Nanobody mutations against a hydroxymyristoyl-ACP dehydratase

The target, hydroxymyristoyl-ACP dehydratase from Guyparkeria: MIDSPQPLAEWTPSPDMPVFRGHFPGNPLLPGAMLIDWAMSAYGDHLANTKAGGSGGADGVTAAPMAVRQARFPAPARPGIPLHLETQPARRGRTRLKVVATPAHGERHVVLDLLLEGQHTDPEATQ

The starting nanobody (VHH): QVQLVESGGGLVQAGGSLRLSCAASGSISSFDVMGWYRQAPGKQREVVATSKSGGLTLYADSVKGRFTISRDNDKNTVDLQMNNLKPEDTADYYCRASRFGSGGSFSLYWGQGTQVTVSS

Backbone model:
Amino acid sequence: MIDSPQPLAEWTPSPDMPVFRGHFPGNPLLPGAMLIDWAMSAYGDHLANTKAGGSGGADGVTAAPMAVRQARFPAPARPGIPLHLETQPARRGRTRLKVVATPAHGERHVVLDLLLEGQHTDPEATQ
Amino acid sequence: QVQLVESGGGLVQAGGSLRLSCAASGSISSFDVMGWYRQAPGKQREVVATSKSGGLTLYADSVKGRFTISRDNDKNTVDLQMNNLKPEDTADYYCRASRFGSGGSFSLYWGQGTQVTVSS
């Protein structure tokens, strides 16, 4: 296998979604909350799939809670452009999640950059 | 049609606690992500806490250790327990819920908001 590593998840937001009628007429952009929700959903699925024997959602306690240290939206995201969820380790055991737009024409660019820290399981677990 | 209704906001002294509640009504079986956002006067709306069904929970760093999100998927409710409140927590708090569908579709719903004021 000589291919580059794959993104954690991929999503091409439908241009037909009703939200784009109001956000914004003539200039459809994904709301930041939509990007956060997708990144969270896809990352949560990734974590559930990589844990052997973990209970992914039936008991309400699964992946450790995480703190959002930083959330940035460096560029706007548009419907119809494929989005990739990418992750990389960061200093001090943190995780960086990026949502990257991959247009057929033009450069790949980051539309969401989240810096996460896994310290919300309970107070003892964070130290 | 889906409606989100928040409750529990109000005026509280610094160091105090409030519990926000949000109930979703309408003909819908479940949401993938439910959570809370807030907007202080003159500032942009920001994430406070979100919960993916069966999984990951995220908190803003500024509320870690003080706020706890919980949800009841059978009732389609999401609550936010806010302890040790500070004046900088003063904001309108908005419930939000979302569902991913087939073909790249996505539904996002907001409540009307509930005001939280924390006096020093």
């Amino acid at each position: 296998m000589i291919d580059s590593p794959q993104p954690l998840a991929e999503w091409t937001p439908s241009p037909d979604m009703p939200v784009f009628r109001g956000h914004f007429p003539g200039n459809p952009l994904l709301p930041g909350a939509m990007l956060i929700d997708w990144a969270m959903s896809a990352y949560g699925d990734h974590l559930a799939n990589t844990k052997a024997g973990g209970s992914g959602g039936a008991d309400g306690v699964t992946a450790a809670p995480m703190a959002v240290r930083q959330a940035r939206f460096p560029a706007p995201a548009r419907p119809g452009i494929p989005l990739h969820l990418e992750t990389q380790p960061a200093r001090r055991g943190r995780t960086r999640l990026k949502v990257v737009a991959t247009p057929a024409h033009g450069e790949r660019h980051v539309v969401l950059d989240l810096l996460l820290e896994g310290q919300h399981t309970d107070p003892e677990a964070t130290q | 049609q889906v409606q989100l209704v928040e409750s529990g906001g109000g005026l509280v002294q610094a160091g105090g606690s409030l519990r926000l509640s949000c109930a979703a009504s309408g003909s819908i079986s479940s949401f993938d992500v439910m959570g809370w956002y807030r907007q202080a006067p003159g500032k942009q709306r920001e994430v406070v806490a979100t919960s993916k069904s069966g999984g990951l929970t995220l908190y803003a760093d500024s509320v870690k250790g003080r706020f706890t999100i919980s949800r009841d998927n059978d009732k389609n409710t999401v609550d936010l327990q806010m302890n040790n409140l500070k004046p900088e927590d003063t904001a309108d708090y908005y419930c939000r819920a979302s569902r991913f569908g087939s073909g790249g579709s996505f539904s996002l719903y907001w409540g009307q908001g509930t005001q939280v004021t924390v006096s020093s």

The site centres on a helical stretch of the target, A33 to A48, where the nonpolar M34 and M40 lie among the acidic D37 and D45. On one side are the target's W11 and the loop after it, and on the other is the strand from M66 to R69. The nanobody's CDR2 meets the helix and this strand, while CDR3 covers the region around target D37 and W11. Numbering is sequential along each chain, with no antibody scheme applied.

All structures and binding effects here are predicted by computation, and none was measured. Each variant is built on and compared with the baseline, the best design so far, which is initially the starting nanobody.

S98K, in CDR3, sharply reduces predicted binding. The serine hydrogen-bonds to target D37, whereas the lysine variant has no reliable modelled pose. A positive charge looks suited to an aspartate, but binder R96 already forms a salt bridge with that one, and there may be no room for another long side chain.

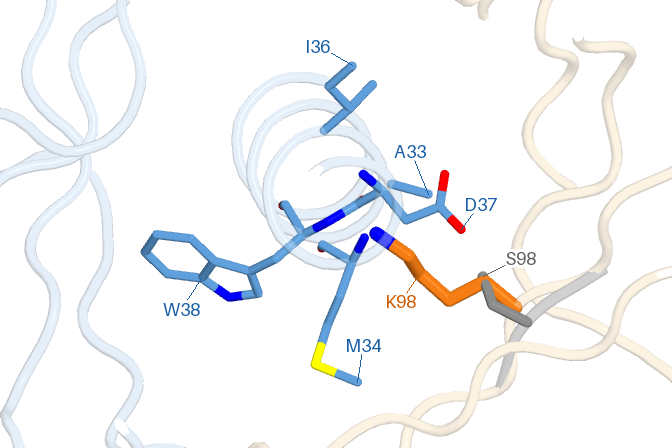
S98K overlaid on the baseline pose near target M34, I36 and D37, with the old side chain gray, the new one orange and target residues blue. Here and below, any dashes link polar atoms that lie close in one sampled model; the description keeps to bonds found in a majority of the models.

With G54W in CDR2, predicted affinity falls steeply. The glycine has no stable contact with the target, and with tryptophan the nanobody cannot be placed with confidence. The large ring may crowd the neighbouring helix.

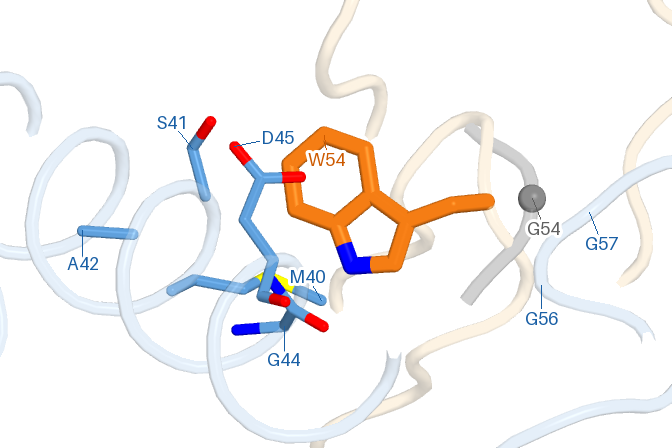
G54W overlaid on the baseline pose near target S41, G44 and D45.

T57Q, also in CDR2, improves predicted binding and becomes the baseline. Threonine rests against target P65 and makes a backbone hydrogen bond with target M66. Glutamine gives up the proline contact, keeps the M66 bond and adds another to the backbone of target A64. The benefit seems to lie in main-chain pairing, since the glutamine amide has no evident partner.

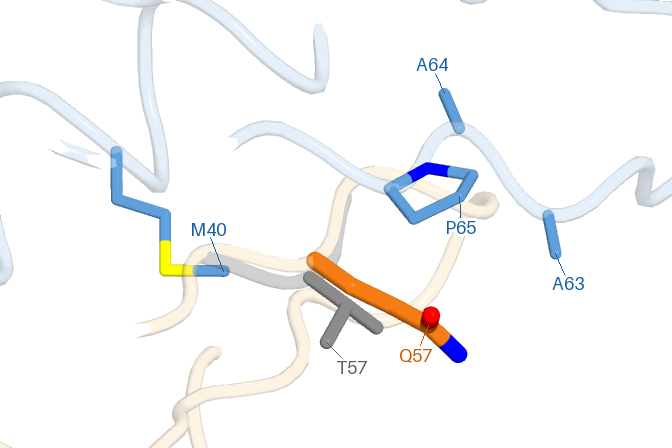
T57Q beside target A63, A64 and P65.

L58Y in CDR2 brings a large fall in predicted affinity. Leucine sits against target M40, V68 and L116, and tyrosine keeps the first two while exchanging L116 for I36. Elsewhere, binder V33 and T50 lose target M40, binder Y59 loses target P65, and binder D32 comes near the like-charged target D45. The larger, more polar ring appears to fit this hydrophobic patch only by disturbing its neighbours.

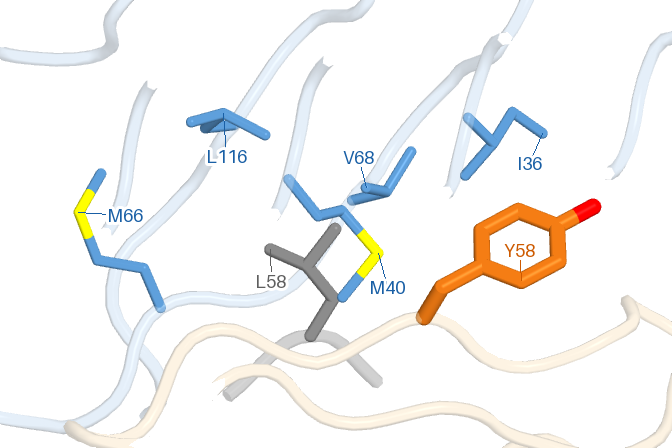
L58Y among target I36, M40, V68 and L116.

Predicted binding is greatly reduced by K52F/Q57T/F106Y, which yields no dependable pose. In the baseline, binder K52 lies along target M40, S41 and G44, with a hydrogen bond to S41 and a salt bridge to D45. Phenylalanine can make neither bond. Q57T undoes the earlier gain, and F106Y alters a CDR3 ring that touches target W11, M17, M34 and D37. The three effects cannot be separated here.

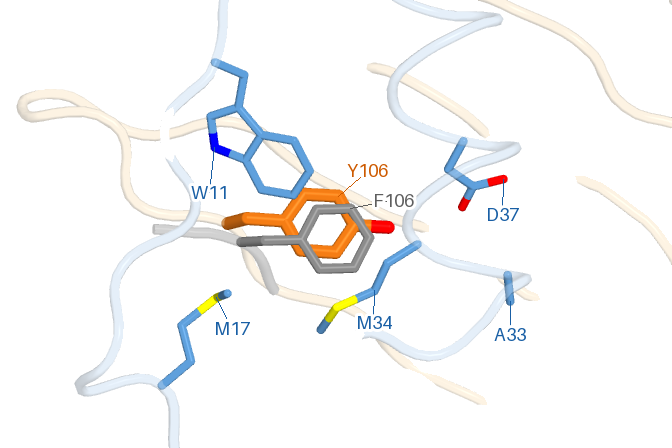
F106Y overlaid on the baseline pose near target W11, M17, M34 and D37.

G54N/F106Y raises predicted affinity, and both mutations are carried forward. Where glycine only grazed target T62, binder N54 hydrogen-bonds to target D45 and the backbone of G44. Binder Y106 keeps the phenylalanine's contacts with target M17, M34 and D37, loses W11, and adds a hydrogen bond to D37. Binder K52 no longer touches target G44. Each mutation offers a neutral donor to an acidic residue, a plausible source of the gain, though neither is tested alone.

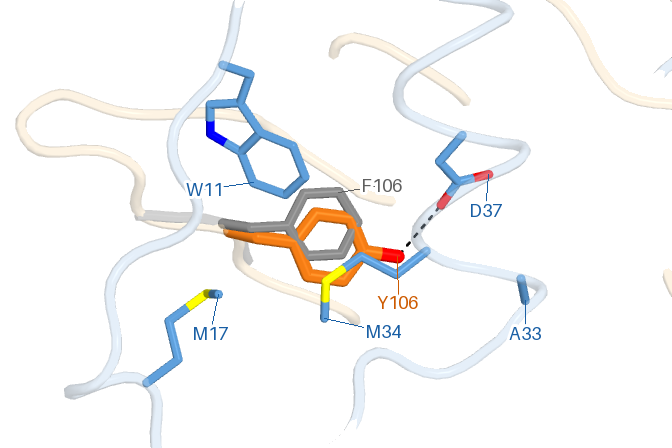
F106Y with target W11, M17, M34 and D37.

L58Y on this new baseline sharply lowers predicted affinity. The leucine's contacts with target M40, V68 and L116 give way to an uncertain pose, suggesting that the added hydrogen bonds do not make up for a poorly fitting ring.

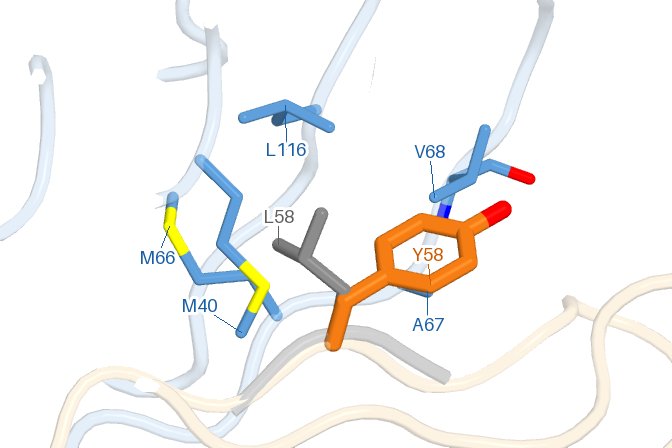
L58Y overlaid on the baseline pose near target M40, V68 and L116.

For V33L/L58Y, predicted binding is much reduced, and the nanobody docks differently. Binder V33, in CDR1, touched target M40, while L33 only brushes target D45. Binder Y58 lies against target A63, away from the leucine's hydrophobic patch. Since L58Y is damaging by itself, this says little about V33L.

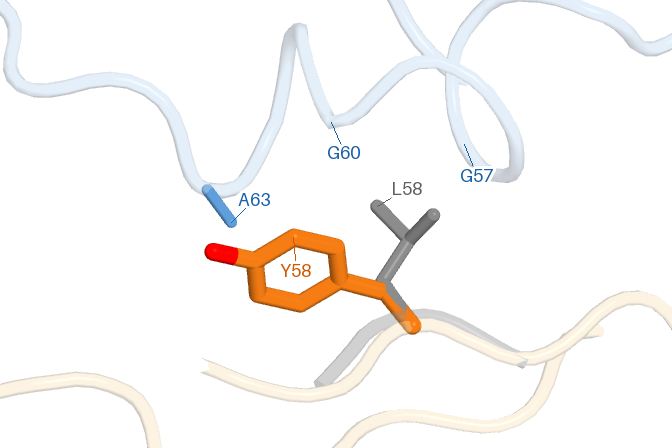
L58Y near target G57, G60 and A63, with the old binder overlaid on the new pose.

Predicted affinity rises with K52S/L56I/Q57V, and this CDR2 set enters the baseline. Binder S52 still touches target M40 but lacks the lysine's contacts with S41 and its salt bridge to D45. Binder I56 retains the leucine's contacts with target M40, G44 and M66, dropping Y43. Binder V57 pairs its backbone with target M66 and V68, where glutamine paired with A64 and M66, and it also leans on A67. Binder N54 now rests against target G44 instead of bonding to its backbone, and binder V33 and T50 leave target M40.

Valine and isoleucine are branched at the beta carbon and favor an extended backbone, so better pairing with the target strand may outweigh these losses. No single mutation can be credited, but the salt bridge is dispensable in this combination.

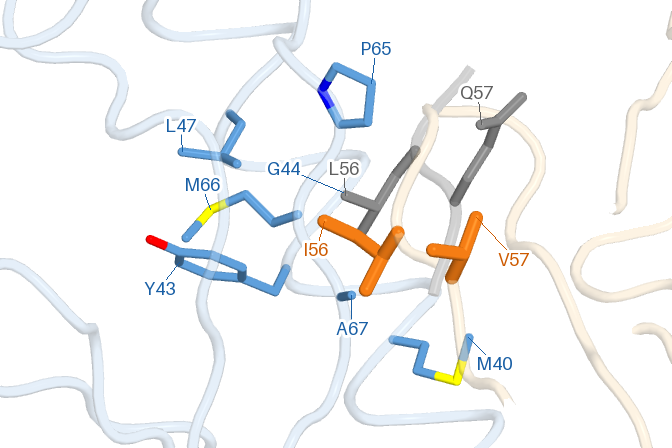
L56I and Q57V beside target M40, G44, M66 and A67.

I56Y/F100M/G104Y causes a steep drop in predicted affinity and leaves the pose unresolved. Besides enlarging binder residue 56 against the helix, it replaces two CDR3 residues: F100, which lies against target W11, D37 and W38, and G104, whose backbone hydrogen-bonds to target W11 and S14. Crowding by either tyrosine or loss of the ring at 100 could be responsible.

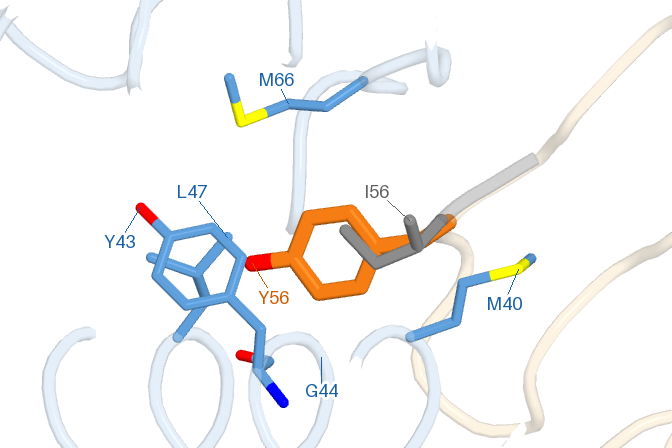
I56Y overlaid on the baseline pose near target M40, Y43, G44 and M66.

S52Y greatly reduces predicted binding. Serine fits against target M40, but tyrosine gives no trustworthy pose. Since the long, flexible lysine was accommodated here earlier, the difficulty is probably the width and rigidity of a ring.

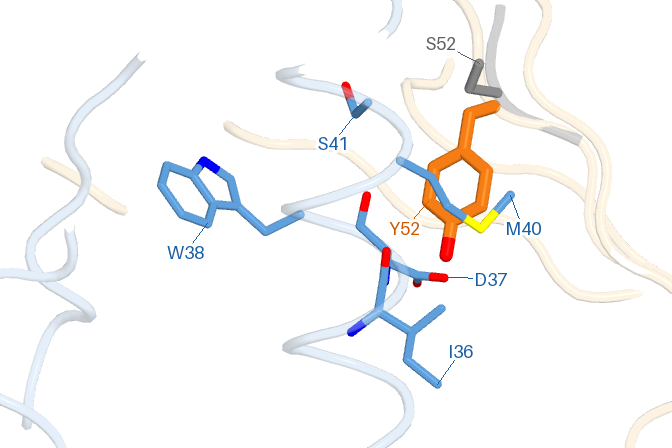
S52Y overlaid on the baseline pose near target D37, M40 and S41.

With F100K/Y106L, predicted affinity falls and the pose shifts. Binder K100 trades the ring's contacts with target W11, D37 and W38 for a hydrogen bond to S41 and a salt bridge to D45. Binder L106 touches target W11 and M34 but loses the tyrosine's hold on D37. Binder Y37, T50 and N54 gain contacts with target A33, M40 and S41, respectively. However, binder S52 leaves target M40, and binder V57 loses target A67 and its backbone bond to V68. The new contacts apparently do not repay the lost aromatic packing and strand pairing.

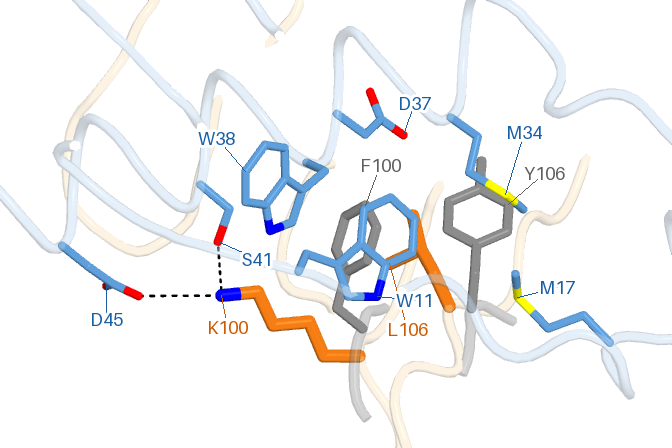
Y106L and F100K with target W11, M34, D37, W38, S41 and D45.

S52Y/N54S/V57T leaves predicted binding far below the baseline, with no credible pose. Serine may be too short to keep binder N54's bond to target D45, and threonine puts a hydroxyl where binder V57 meets target A67. S52Y alone is enough for such a loss, so the other two mutations cannot be judged.

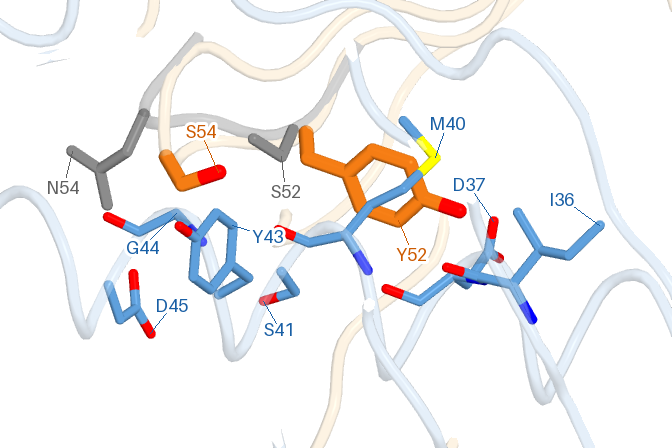
S52Y and N54S overlaid on the baseline pose near target M40, S41, G44 and D45.

V33Y/F100G produces a large decline in predicted affinity, and the binding geometry becomes uncertain. A bulky ring replaces the small valine next to target D37, while glycine removes the side chain that covered target W11, D37 and W38. Either change could unseat the nanobody.

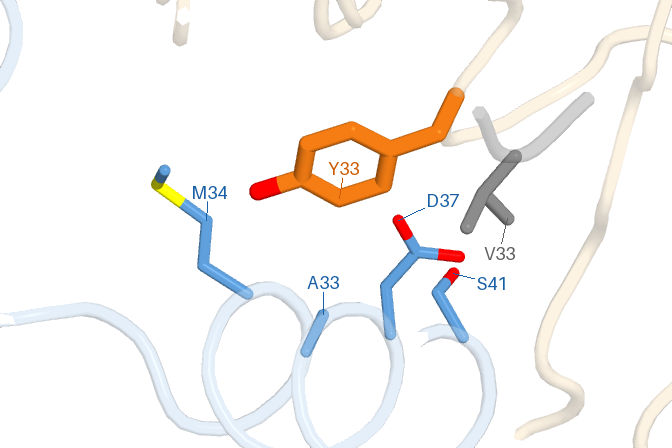
V33Y near target A33, M34, D37 and S41.

Under S98R, predicted affinity falls sharply. The serine's hydrogen bond to target D37 is replaced by no well-defined arrangement. Lysine fared the same way, which suggests that this position needs a short donor and cannot house a long cation.

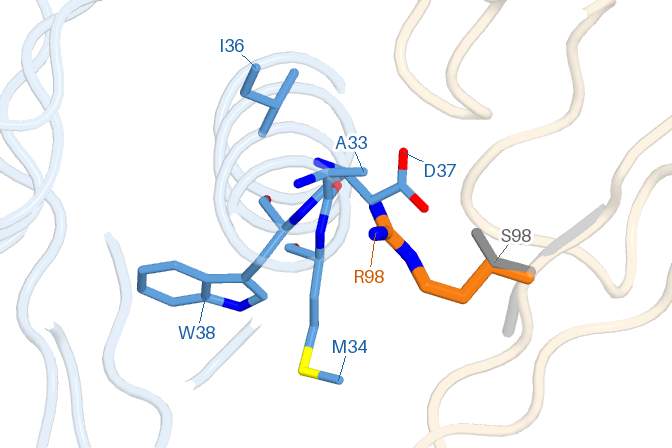
S98R overlaid on the baseline pose near target M34, I36 and D37.

The best design overall carries K52S/G54N/L56I/T57V/F106Y relative to the start. Its predicted binding is greatly improved, and its interface is modelled with confidence.

Its sequence: QVQLVESGGGLVQAGGSLRLSCAASGSISSFDVMGWYRQAPGKQREVVATSSSNGIVLYADSVKGRFTISRDNDKNTVDLQMNNLKPEDTADYYCRASRFGSGGSYSLYWGQGTQVTVSS

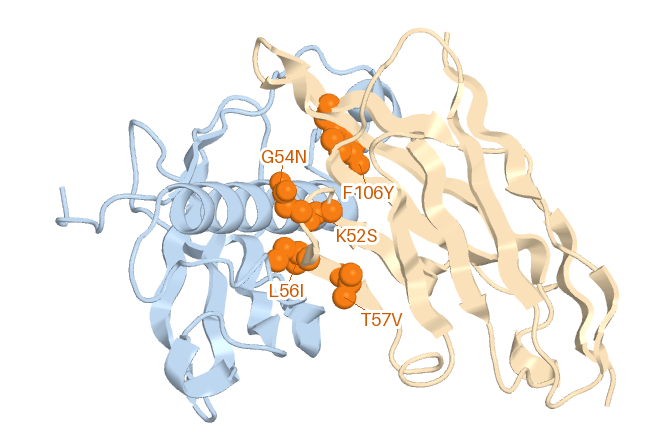
The final complex, with the target pale blue, the binder pale orange and side chains that differ from the start as orange spheres.

The predictions favor a compact CDR2 fitted against the target's helix and strand. Binder S52, I56 and L58 surround target M40, with the leucine also reaching I36 and V68. Binder V57 pairs with the backbone of target M66 and V68, and binder N54 supplies a modest polar side chain for target D45.

Around target D37, the favored arrangement is a salt bridge from binder R96, hydrogen bonds from S98 and Y106, and a small aliphatic neighbour in V33. The aromatic rings at binder 100 and 106 cover target W11, W38 and M34, while the backbone of binder G104 holds target W11 and S14. Support for keeping V33, F100 and G104 is less direct, as they were only changed in combinations.

The clearest things to avoid, according to the predictions, are tyrosine at binder 52 or 58, tryptophan at 54, and lysine or arginine at 98. Although the helix is acidic, no variant that adds a positive charge improves predicted binding, and close fit with neutral hydrogen-bond donors appears to suit it better.